The target is a DUF2786 domain-containing protein from Burkholderiaceae, possibly a single domain of it. Its binding site is a largely hydrophobic surface of helices and adjoining loops, interspersed with polar and charged side chains.

Target sequence: MTTASERTKAVIEARKLLQLLGSPANTTARDAFRDTALLLLRHYPLDIDLEISTAALPGIWAAPPR

The starting design is an 83-residue minibinder with three helices: PSEAAVERAVANVRRLARIVRAEIGDVAGNPLKEWNFLLKSVKTLAENLLAATDDEELRDAARKFLRTADEVIDVLQEPIRKQ

Predicted starting complex, target first:
């Protein structure tokens, strides 16, 4: 069973993966991975979205670490 | 990874992109459904990335998310199922 903090961290780690794949500095990912990562990132929650959701659903999320 | 495994992973990710474009509008405006859909999509992307790359930085980032991905997705499913 994960904690709320671990769940929030997982959402943040997913965003980091998307940012890494979408980065112009990334020279190893195929175009399909980069393009799909950028597509998902357009809709992906930001830290402020997680903070708002933590207030509404504190059993699910914790505040993002700084 | 073999060229065949890479090509299968690329095909899977192209299919994922088509699904996201077709379906993201259906869940927009419902944060629980939208976030559940996005996390499932990132899970699929990360799984196919592990099958397609030997870049340790990319693999490490994918593994960090995948460690807890299923449980996060499942926790979001509970509120959605009750609606």

Every structure and every effect on binding described here comes from computational prediction, and none has been measured.

## Mutant 1: V6Y

Following V6Y, the complex is predicted to be about as stable as before. Val6, on binder helix 1, only grazes the target's Arg30, whereas tyrosine rests against it. Elsewhere, binder Asp55 loses its packing with target Thr28. The starting design stays.

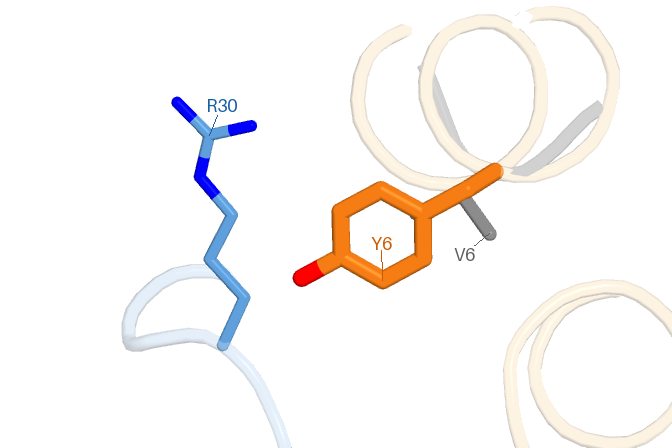
V6Y beside target Arg30, with the old side chain in gray, the new one in orange and the target's residue in blue. These views use one predicted model apiece and draw its polar contacts as dashes; a bond that most other predictions lack is treated as absent in the text.

## Mutant 2: P79A

As I read the prediction, P79A is a gain for binding, and it is carried forward. Both residues merely brush target Ile60, so the benefit may come from relieving binder helix 3 of a proline, which disrupts helical hydrogen bonding. Other contacts shift too: binder Trp35 trades packing on target Asp49 and Ser53 for Val11 and Tyr44, binder Val6 settles against target Arg30, and binder Val75 leaves target Ile60.

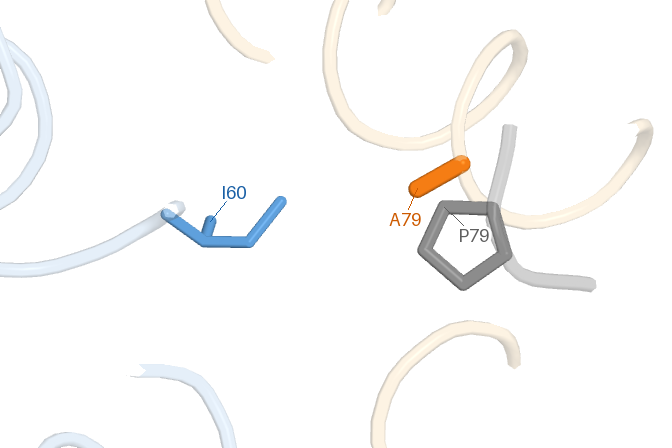
P79A beside target Ile60.

## Mutant 3: R14E

For R14E, computed affinity shows no real departure from the best design so far. Either side chain on helix 1 hardly reaches target Ala32, which may be why reversing the charge matters so little. The binder keeps Arg14.

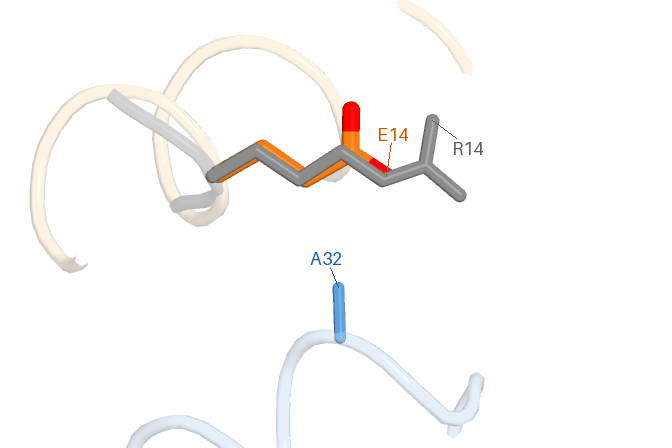
R14E beside target Ala32.

## Mutant 4: L45I

Predicted binding by the L45I mutant resembles that of the best design so far. Leu45, on binder helix 2, nestles among target Leu21, Phe33, Thr36 and Ala37. Isoleucine retains only Thr36 and adds target Leu40, while binder Trp35 loses a hydrogen bond to target Ser53 and binder Leu39 leaves target Tyr44. The contacts do not explain why this costs so little. Leucine stays.

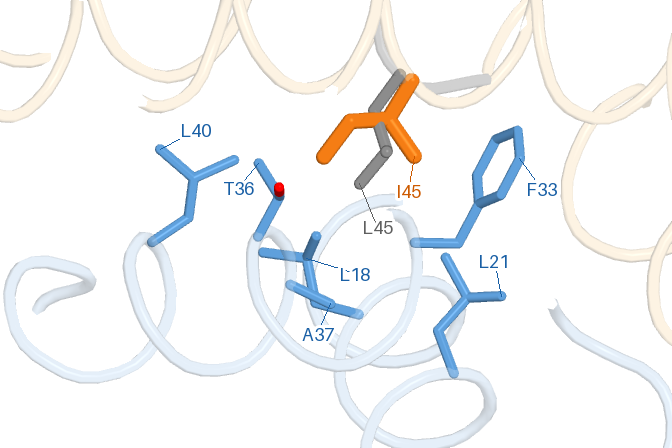
L45I among target Leu21, Phe33, Thr36, Ala37 and Leu40.

## Mutant 5: W35R

W35R is predicted to be favorable for binding and joins P79A in the design. On helix 2, the tryptophan lies against target Val11, Tyr44, Pro45, Leu50 and Trp61 and hydrogen-bonds to Ser53. Arginine keeps just Pro45, Trp61 and the hydrogen bond. Binder Leu39 also parts from target Tyr44, and binder Val72 from target Trp61.

With packing reduced, the gain may be electrostatic. The target's Asp49 is nearby and could favor a positive charge, although no salt bridge appears.

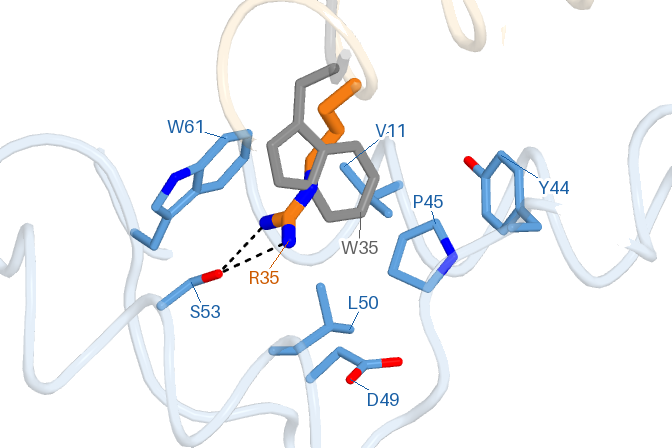
W35R among target Val11, Tyr44, Pro45, Asp49, Leu50, Ser53 and Trp61.

## Mutant 6: V6A

With V6A, the binder's expected affinity holds steady. Alanine scarcely reaches target Arg30, against which valine now rests, and that arginine switches its salt bridge from binder Glu7 to Glu3. One acidic partner seems to stand in for the other. Valine is retained.

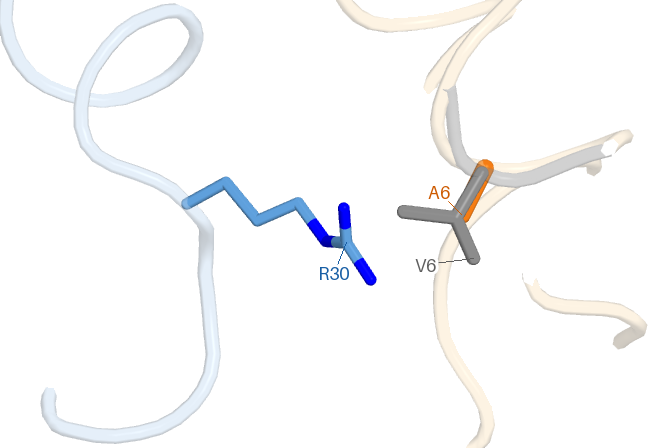
V6A beside target Arg30.

## Mutant 7: V6E

Following V6E, the modelled complex is about equally stable. Glutamate keeps the packing against target Arg30 and adds a salt bridge, but binder Arg14 now lies close to the same arginine. Repulsion may offset the new attraction, and the substitution is set aside.

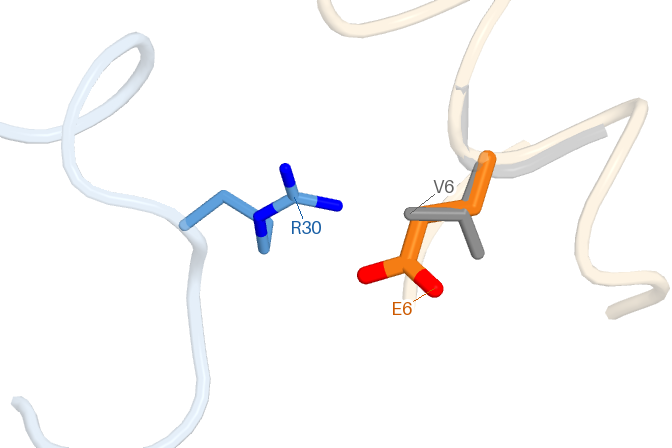
V6E beside target Arg30.

## Mutant 8: L76F

The way I see it, L76F is a large loss for predicted binding, and it is dropped. Leu76, on binder helix 3, sits against target Trp61, but phenylalanine meets target Ile60 instead. Binder Phe65 also loses target Ala10, suggesting that the bulkier ring fits poorly and disturbs the seating of the helix.

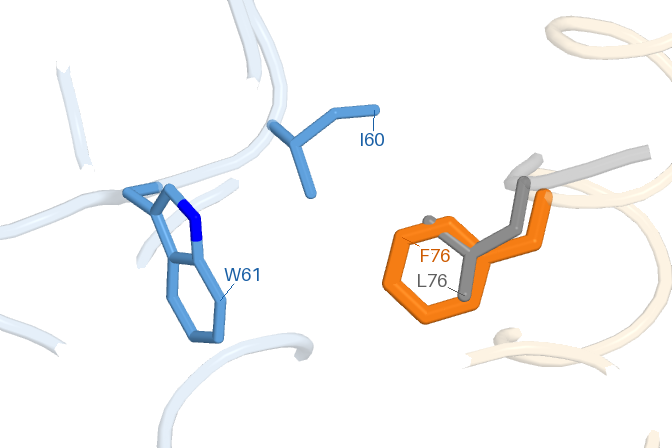
L76F beside target Ile60 and Trp61.

## Mutant 9: R35H

For R35H, computed affinity declines from the best design so far. Histidine holds on to target Trp61 but gives up Pro45 and the hydrogen bond to Ser53, although binder Val72 regains target Trp61. Shorter and mostly uncharged, histidine probably supplies neither the reach nor the charge of arginine, which stays.

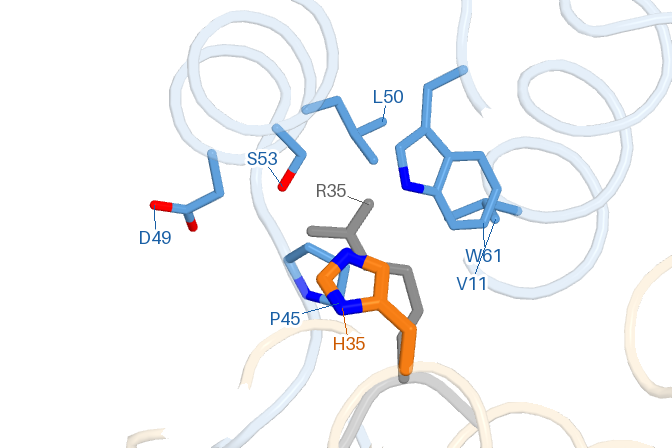
R35H among target Pro45, Asp49, Ser53 and Trp61.

## Mutant 10: R35L

Predicted binding by the R35L mutant trails that of the best design so far, so it is discarded. Leucine touches target Val11 as well as Pro45 and Trp61, and binder Leu39, Val72 and Val75 recover target Tyr44, Trp61 and Ile60, respectively. This extra hydrophobic contact apparently cannot repay the loss of the charge and the hydrogen bond to target Ser53.

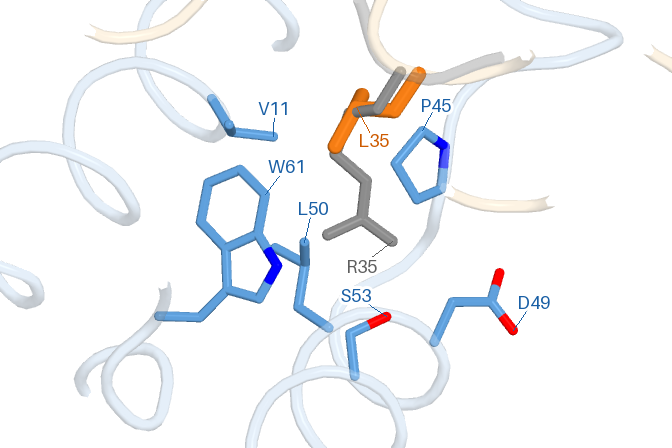
R35L among target Val11, Pro45, Ser53 and Trp61.

## Mutant 11: R35K

R35K is predicted to be neutral for binding, and arginine remains. Lysine reproduces both the packing on target Pro45 and Trp61 and the hydrogen bond to Ser53. Tryptophan also makes that bond yet fares worse than arginine, so the likely advantage is a positive charge on a long, flexible side chain.

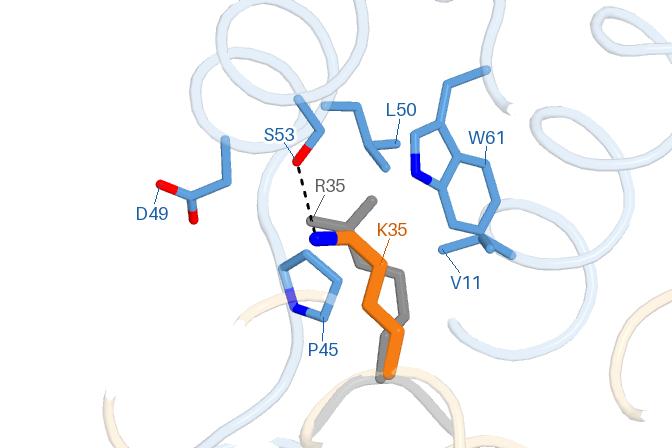
R35K among target Pro45, Asp49, Ser53 and Trp61.

## Mutant 12: L38I

When L38I modifies the binder, its expected affinity falls. Both isomers contact target His43 and Tyr44 from helix 2, and binder Val75 even regains target Ile60, so the contacts leave the loss unexplained. Isoleucine branches closer to the backbone and may fit this spot less comfortably. Leucine is kept.

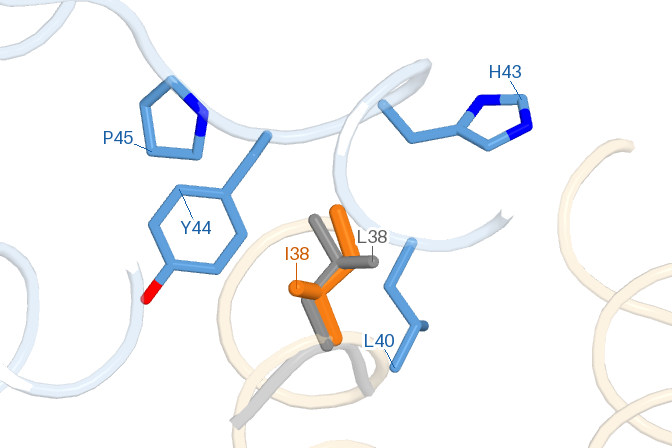
L38I among target Leu40, His43, Tyr44 and Pro45.

## Mutant 13: L32I

Following L32I, the predicted stability of the complex is essentially unchanged. Either residue on helix 2 leans on target Leu57, a hydrophobic contact that seems indifferent to branching. The substitution is not adopted.

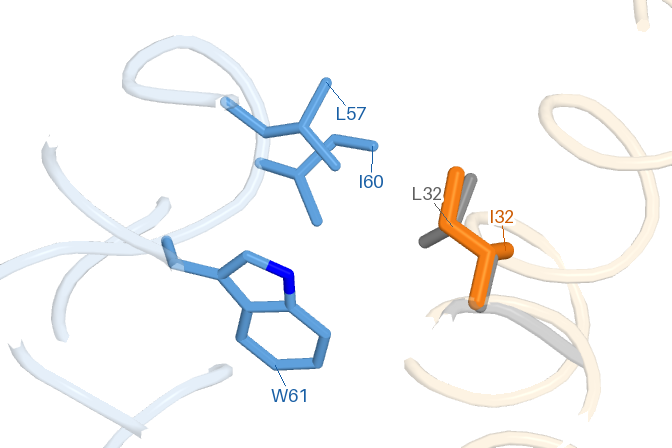
L32I near target Leu57, Ile60 and Trp61.

## Mutant 14: E34A

I read E34A as a non-event for predicted binding. Glu34, on binder helix 2, only skims target His43, and alanine makes no lasting contact, so there is probably little to lose. Glutamate stays.

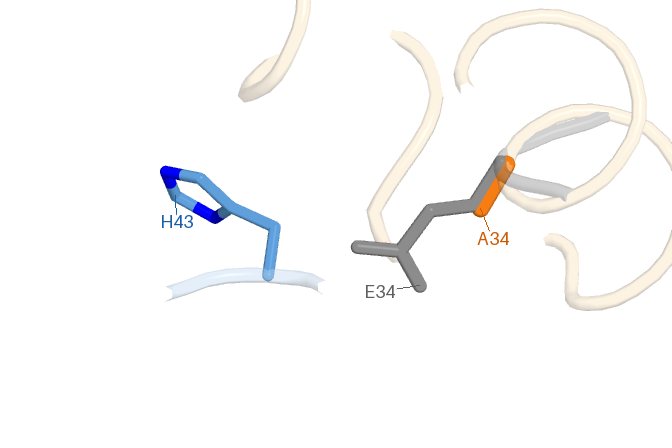
E34A near target His43.

## Mutant 15: K33E

For K33E, computed affinity is about level with the best design so far. Neither side chain at this helix 2 position consistently touches the target. A salt bridge appears between binder Glu3 and target Arg30 without evident benefit, and lysine is retained.

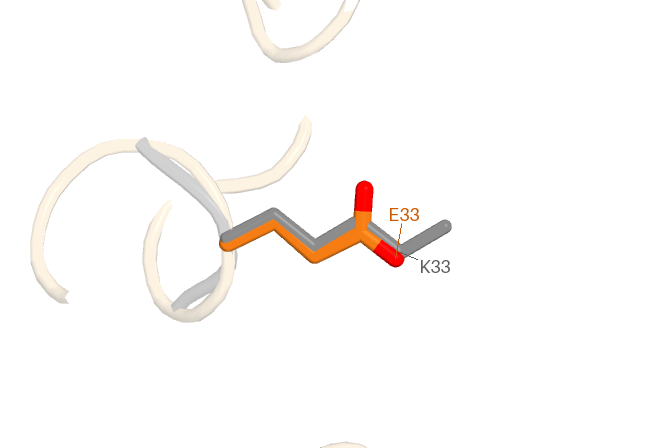
K33E, with no target residue near enough to be drawn.

## Mutant 16: A17V

Predicted binding by the A17V mutant is similar to that of the best design so far. Valine, like alanine, meets target Thr36 from helix 1. Target Arg30 loses its salt bridge to binder Glu7 and its packing with binder Val10, hinting that those contacts contribute little. Alanine stays.

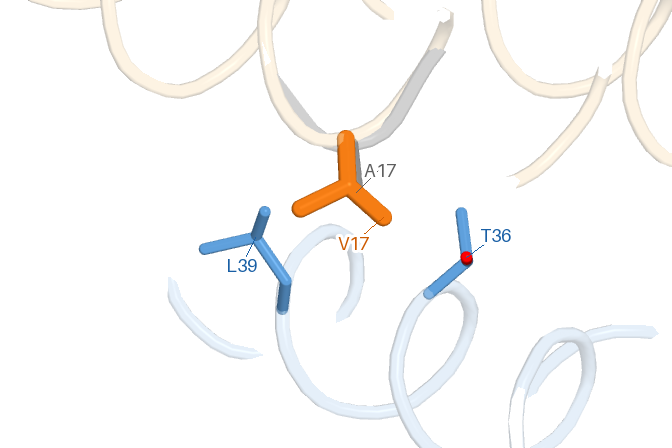
A17V beside target Thr36 and Leu39.

## The final design

The best design overall carries P79A and W35R and is predicted to bind far better than the start, with a confidently modelled interface.

Final sequence: PSEAAVERAVANVRRLARIVRAEIGDVAGNPLKERNFLLKSVKTLAENLLAATDDEELRDAARKFLRTADEVIDVLQEAIRKQ

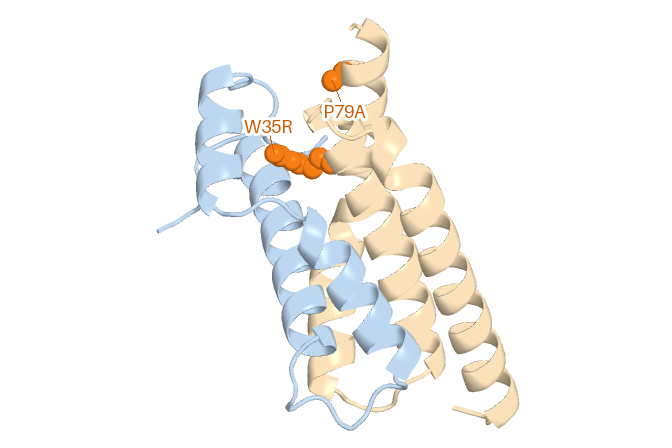
The final complex, with the target in pale blue, the binder in pale orange and the side chains of binder Arg35 and Ala79 as orange spheres.

## What this target wants

The predictions favor a broad hydrophobic face drawn from all three binder helices. Binder Val13, Leu45 and Leu49 gather around target Phe33, binder Val42 meets target Ala14 and Leu18, and binder Phe65 covers target Ala10, Glu13 and Ala14. Of these positions, only 45 is varied here, and it tolerates isoleucine.

The clearest preferences are for arginine or lysine at binder position 35, reaching target Ser53, and for leucines at binder positions 38, against target His43 and Tyr44, and 76, against target Trp61. Alanine is favored over proline at binder position 79, probably for the sake of the helix. The substitutions tried at binder positions 6, 14, 17, 32, 33 and 34 make little predicted difference.

In the binder, the predictions argue against tryptophan, histidine or leucine at 35, isoleucine at 38 and, above all, phenylalanine at 76.